Substitutions in a nanobody against YabP

Target, sporulation protein YabP from Halobacteroidaceae: MSKHQVRMDNRELLEIEGVIEVINFSDEQISLATELGPLLILGEDLNIQQLNLDNGELIVDGYINGLDYSQDDNGDGILSNLFK

Starting nanobody (VHH), numbered sequentially along the chain: EVQLLESGGGLVQPGGSLRLSCAASGRTSNLLAMGWFRQAPGKGREFVATIQLVGEGAYYGDSVKGRFTISRDNSKNTAYLQMNSLRAEDTAVYYCAAAETLTTKPYLEEYYDYWGQGTQVTVSS

Backbone model:
Amino acid sequence: MSKHQVRMDNRELLEIEGVIEVINFSDEQISLATELGPLLILGEDLNIQQLNLDNGELIVDGYINGLDYSQDDNGDGILSNLFK
Amino acid sequence: EVQLLESGGGLVQPGGSLRLSCAASGRTSNLLAMGWFRQAPGKGREFVATIQLVGEGAYYGDSVKGRFTISRDNSKNTAYLQMNSLRAEDTAVYYCAAAETLTTKPYLEEYYDYWGQGTQVTVSS
Repeated sequence: MSKHQVRMDNRELLEIEGVIEVINFSDEQISLATELGPLLILGEDLNIQQLNLDNGELIVDGYINGLDYSQDDNGDGILSNLFK
Repeated sequence: EVQLLESGGGLVQPGGSLRLSCAASGRTSNLLAMGWFRQAPGKGREFVATIQLVGEGAYYGDSVKGRFTISRDNSKNTAYLQMNSLRAEDTAVYYCAAAETLTTKPYLEEYYDYWGQGTQVTVSS
């Protein structure tokens, strides 16, 4: 049942379970597909330490500014983008 | 566009070793994974190994685990496959592959965006 979990330590270490795919990666943004939908990580000096295949665990370090699920809006794209 | 060029294939006796290289060229800055598949005569393409180009992570097919080691040199946009303790059943054309994403299912062919033309490895007395 539980397929997606996020744990953050000191806004410097992020452990995310249920990651399916890292779609885009930069030092300021990481875009993910997860079991519960798209997730955008915002930060500074972001690094991927590991993506573990067994549990879909992604380990990210850096400085975390935000976690954003708002891109998961049922295909209403245009209207959803207006209300970000 | 990314091009992949394999090298290092050849003929080797059972128990021997070979090292394959795959050099990526073109717009390589977006690559996040590189790996190897192989295809023996009369068989489908089989996953061999993959390595993440960011972070740490190398993964192997069950038939090669413990005998093959994948590595990378990001400054040269190159992945390497060290193949030790080679057996006759390792005979195949080995294909390099690369992807612009990271996935939890890197053994699937459809995950990879770019493919090399292949290099022959033959293990024979």

All structures and binding effects here are computed, and none is measured.

1. The first mutant applies E56->D/T101->V to the starting design. Binder E56, in CDR2, shares a backbone hydrogen bond with target Q49, while T101, in CDR3, hydrogen-bonds to target E21 and rests against E21 and I23. Benchmarked against the start, the mutant ranks higher for predicted binding and becomes the parent for further substitutions. D56 keeps the backbone bond, V101 retains only the I23 contact, and binder Q52 gains packing against target L51. Valine may suit the nonpolar I23, but neither substitution is tested alone.

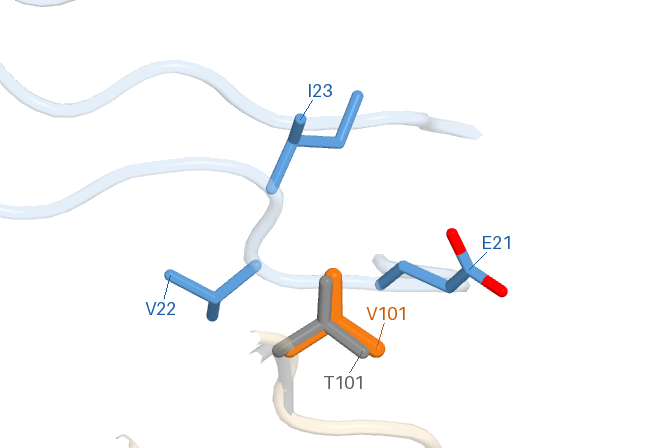
T101->V beside target E21, V22 and I23, with the old side chain gray, the new one orange and target residues blue. Throughout, dashed lines are the polar contacts of just the one model drawn; only those that persist from model to model count as bonds in the text.

2. Q52->Y/T104->S changes CDR2 and CDR3. Binder Q52 lies against target L51 and hydrogen-bonds to its backbone; T104 shares a backbone bond with target I20 and contacts L51 and L53. Applied to the parent, the pair strongly disfavors predicted binding. The mutant cannot be placed reliably on the target, so no contacts show which substitution is responsible.

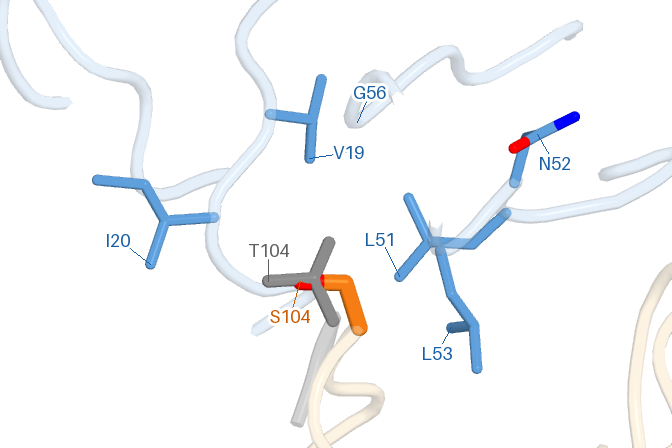
T104->S overlaid on the parent's pose, with target V19, I20, L51, N52, L53 and G56.

3. G55->A adds a methyl group to a CDR2 glycine whose backbone hydrogen-bonds to that of target I48. The model says this weakens the interface. A55 packs against I48, but the hydrogen bond disappears, as does the packing of binder Q52 on target L51. In this parent, the new contact apparently does not repay those losses.

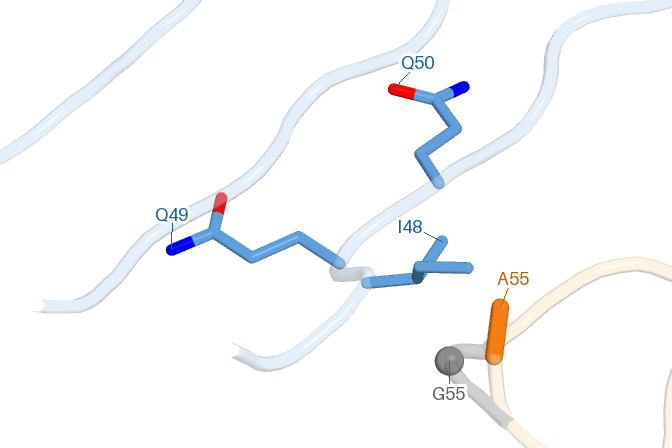
G55->A with target I48, Q49 and Q50.

4. T104->S alone removes a methyl group from the binder threonine that contacts target L51 and L53 and bonds to the I20 backbone. Predicted affinity falls sharply relative to the parent, and no dependable pose emerges. Serine could make the same backbone bond, so this version of CDR3 probably relies on threonine's packing or branched shape.

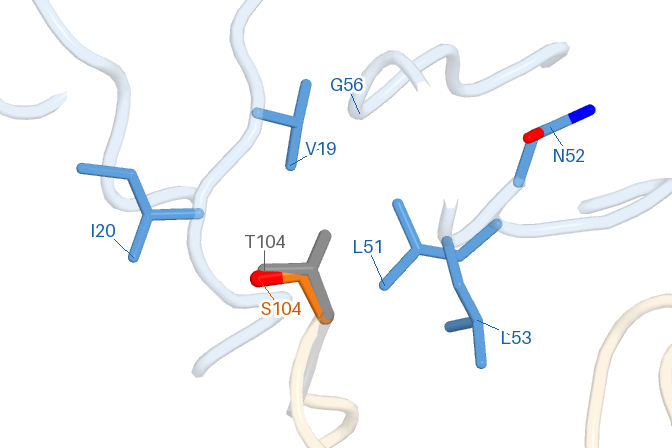
T104->S laid onto the parent's pose, near target V19, I20, L51, N52, L53 and G56.

5. Q52->Y/T104->S/P106->L combines the substitutions of mutant 2, around target I20, L51 and L53, with replacement of a CDR3 proline that rests on L53. Against the target, this mutant is predicted to perform better than the parent, and all three substitutions carry forward. Y52 packs against L51 and L53, S104 against L53, and L106 has no lasting contact. Binder L32 gains target V22, and V101 gains E21. The backbone bonds of binder positions 55, 56 and 104 are lost, along with Y59's packing on target L53. Only P106->L separates this from mutant 2, so removing proline may let the loop accommodate the other two changes.

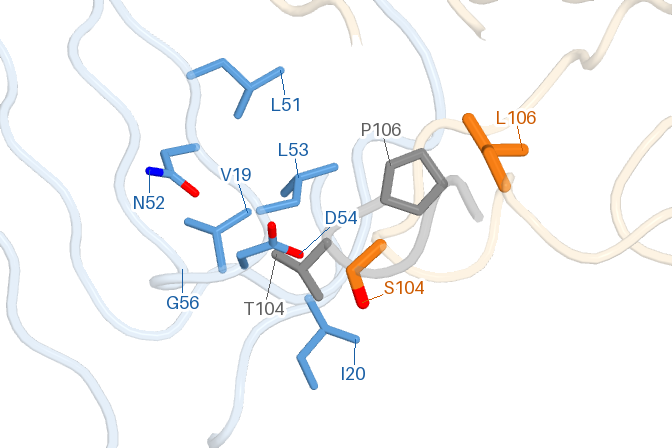
T104->S/P106->L with target V19, I20, L51, N52, L53, D54 and G56.

6. Y59->L replaces a CDR2 tyrosine that only grazes target L51, N52 and D54. According to the prediction, the mutant binds worse than the parent. L59 makes no persistent contact with the target. The tyrosine's light contacts may matter, or its ring may support the binder's own loops.

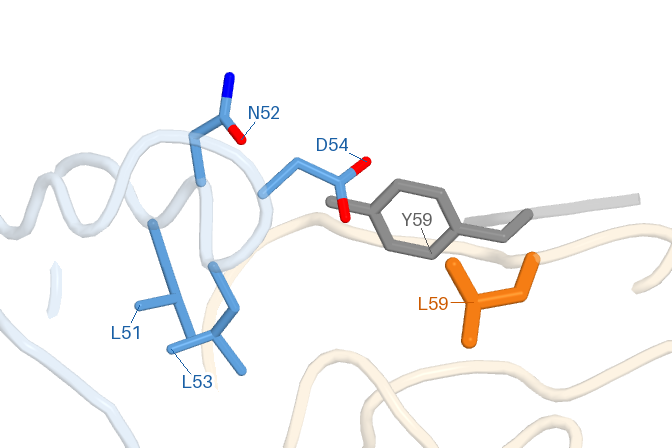
Y59->L with target L51, N52, L53 and D54.

7. Y52->Q/G55->E alters two CDR2 residues: Y52 lies against target L51 and L53, and G55 now just brushes target I48. Compared with the parent, the mutant ranks far lower for predicted binding. Its placement is uncertain. Glutamine served at position 52 in earlier parents, but this one may depend on the ring, and a charge beside I48 could also be costly.

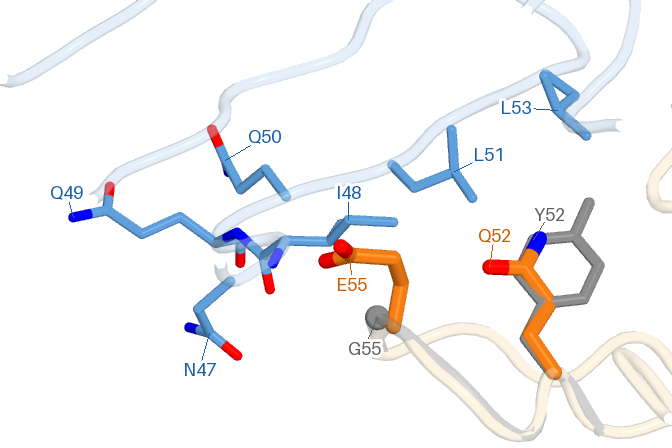
Y52->Q/G55->E overlaid on the parent's pose, with target N47, I48, Q49, Q50, L51 and L53.

8. Y52->P/V101->N/T103->I spans CDR2 and CDR3. Binder Y52 contacts target L51 and L53, V101 contacts target E21 and I23, and T103 lightly touches target I20, E21 and L53. In the parent, these substitutions are predicted to disfavor binding heavily. No reliable complex results. Proline may distort CDR2 and asparagine may pack poorly on I23, though the three effects cannot be separated.

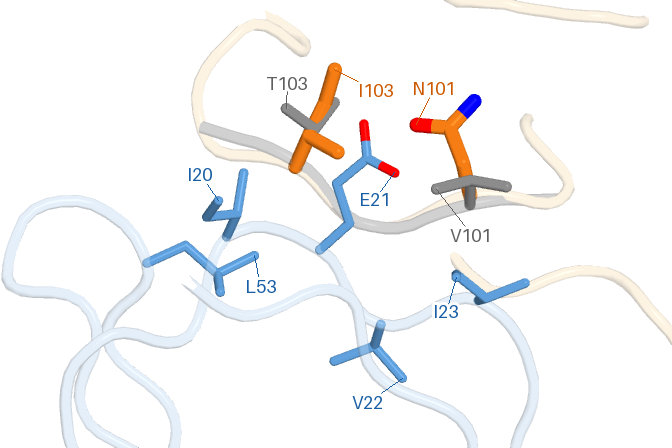
V101->N/T103->I laid onto the parent's pose, with target I20, E21, V22, I23 and L53.

9. G55->R puts a long, positive side chain where the binder's glycine skims target I48. The model says the interface weakens greatly, and it finds no trustworthy pose. Arginine is probably too large or too polar for the space beside target I48 and L51.

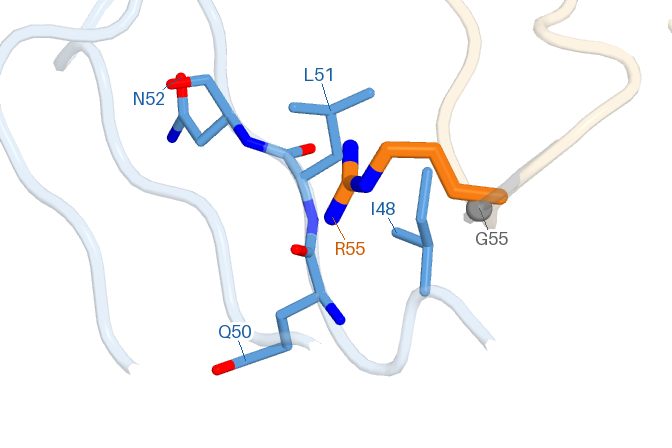
G55->R overlaid on the parent's pose, with target I48, Q50, L51 and N52.

10. V54->L/S104->Y enlarges binder V54, in CDR2 against target F25 and I48, and binder S104, against target L53. Computed affinity drops far below the parent's. The binding position is unresolved. Either larger side chain could crowd a site that is already in contact.

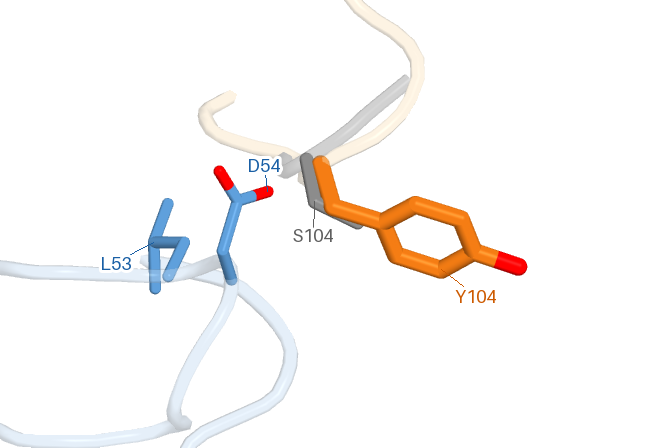
S104->Y laid onto the parent's pose, with target L53 and D54.

11. V54->F/V101->S replaces two binder valines, the first touching target F25 and I48, the second E21 and I23. The mutant is expected to perform far worse against the target than the parent does. It has no well-defined pose. Phenylalanine may overfill the space by F25, while serine offers I23 less nonpolar surface; either could account for the loss.

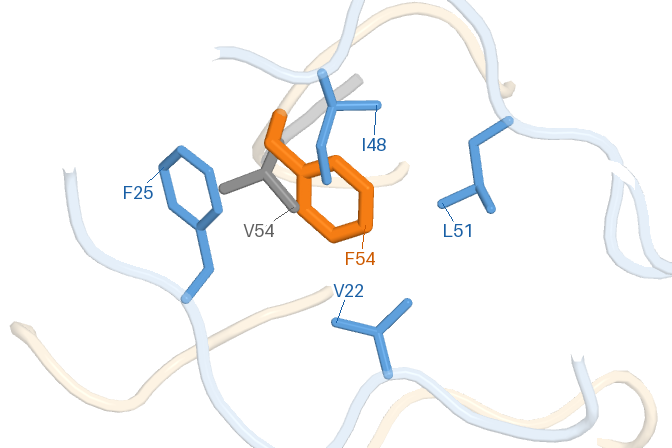
V54->F overlaid on the parent's pose, with target V22, F25, I48 and L51.

12. V101->T/L106->S makes CDR3 more polar. Binder V101 sits against target E21 and I23, whereas L106 has no stable target contact. The prediction has this mutant binding far worse than the parent. The nanobody adopts a different pose, with T101 against target Q49 and S106 unengaged. Threonine occupied the E21 site in the starting design, so any preference for valine probably depends on the surrounding loops.

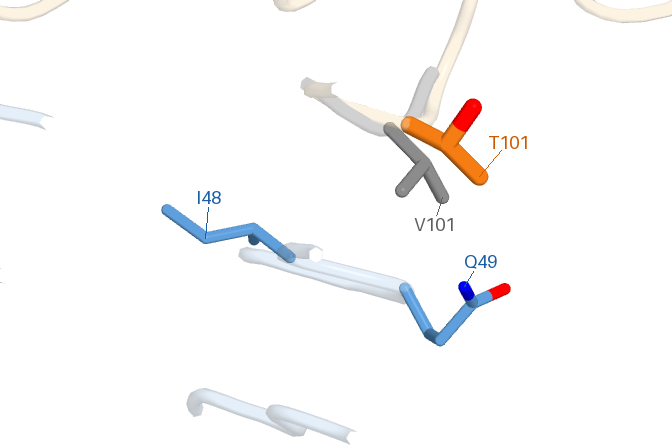
V101->T with target I48 and Q49, the parent laid onto the mutant's pose.

13. G55->A returns, now in a parent whose G55 only brushes target I48. Benchmarked against that parent, the mutant ranks higher for predicted binding and replaces it. A55 packs against target I48 and L51, although binder V54 loses its I48 contact. Unlike in mutant 3, the glycine has no backbone bond to the target to give up, which may be why the added nonpolar contact now pays.

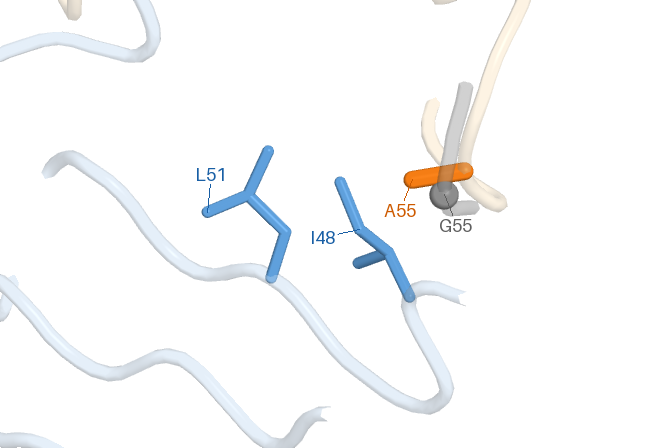
G55->A with target I48 and L51.

14. E109->R reverses the charge of a CDR3 residue that makes no sustained contact with the target. Applied to the parent, it is about neutral for predicted binding and is not kept. R109 also stays clear of the target, which likely explains why the charge matters so little.

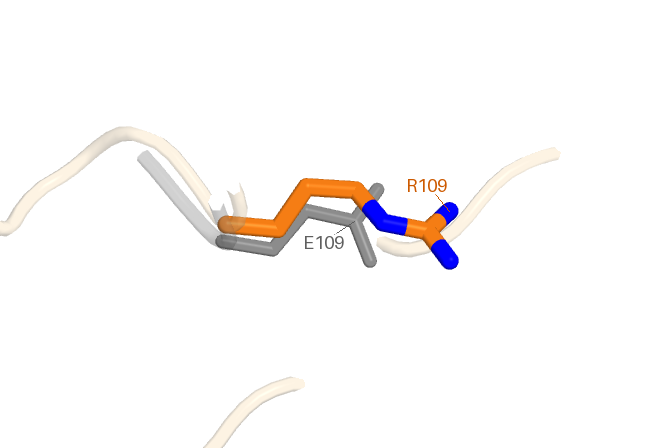
E109->R, with no target residue close enough to draw.

15. Y59->N/V101->T changes binder Y59, which grazes target L51, and binder V101, which lies against target E21 and I23. The model says the pair weakens the interface. The pose changes, N59 finds no consistent contact, and T101 meets target Q49. Mutant 12 shares both V101->T and this contact, suggesting that valine helps hold CDR3 in place, though neither mutant isolates it.

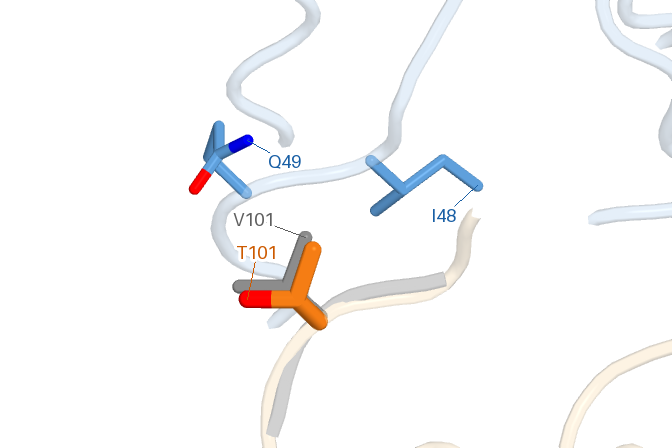
V101->T near target I48 and Q49, with the parent overlaid on the mutant's pose.

16. L32->I/Y52->M/Y59->M extends to CDR1, where binder L32 contacts target V22 and N24. Binder Y52 rests on target L51, which Y59 touches only lightly. Predicted affinity is greatly decreased relative to the parent. The mutant cannot be positioned with confidence. Flexible methionines may be poor substitutes for the rings, and isoleucine's branching may fit less well by V22.

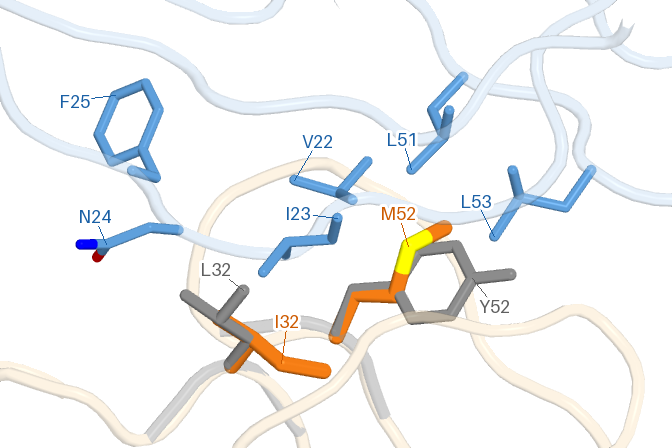
L32->I/Y52->M laid onto the parent's pose, with target V22, I23, N24, F25, L51 and L53.

17. L32->F/Y52->R replaces the binder leucine against target V22 and N24 and the tyrosine against target L51. In the model, this mutant performs far worse against the target than the parent. It yields no credible pose. Extra bulk in CDR1 and a charge next to L51 are both plausible causes.

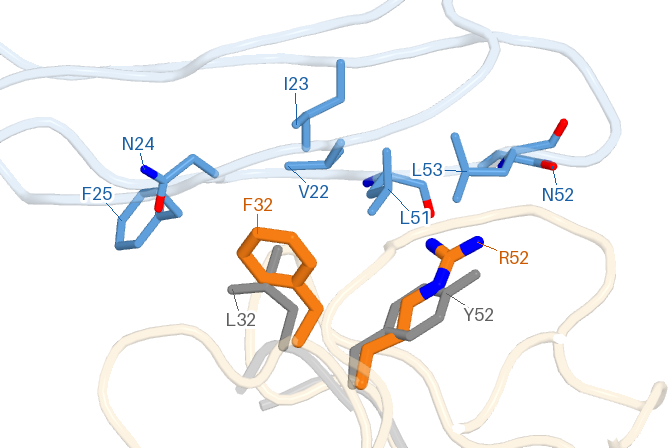
L32->F/Y52->R overlaid on the parent's pose, with target V22, I23, N24, F25, L51, N52 and L53.

The best design is mutant 13, which carries Q52->Y/G55->A/E56->D/T101->V/T104->S/P106->L. It ranks far above the start for predicted binding, and its interface is modelled with confidence.

Final sequence: EVQLLESGGGLVQPGGSLRLSCAASGRTSNLLAMGWFRQAPGKGREFVATIYLVADGAYYGDSVKGRFTISRDNSKNTAYLQMNSLRAEDTAVYYCAAAEVLTSKLYLEEYYDYWGQGTQVTVSS

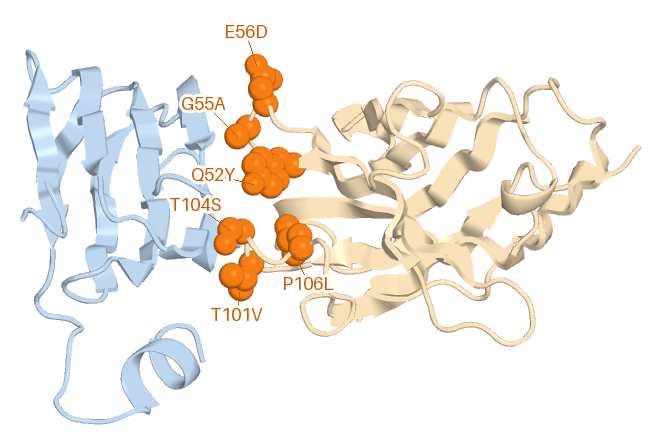
The final complex, with the target pale blue, the binder pale orange and side chains that differ from the start as orange spheres.

The predictions favor a binder that covers the largely nonpolar patch of target V22, I23, F25, I48, L51 and L53 with uncharged, closely fitting side chains. In CDR3, binder L102 packs against target V22 and hydrogen-bonds to its backbone, a compact V101 meets target E21 and I23, and a small S104 meets target L53. In CDR2, the favored set is an aromatic Y52 on target L51, V54 on target F25, and A55 with just a methyl against target I48 and L51. In CDR1, leucine at position 32 covers target V22 and N24. Binder Y59 is worth keeping despite its faint contact.

The mutants predicted to bind worse argue against charge at binder positions 52 and 55, added bulk at 32, 54 and 104, and polar residues at 101, although most of this evidence comes from combined substitutions. Context also matters: Y52 and S104 are favored together only once P106 becomes leucine, and A55 only in a parent that has already lost the glycine's backbone bond.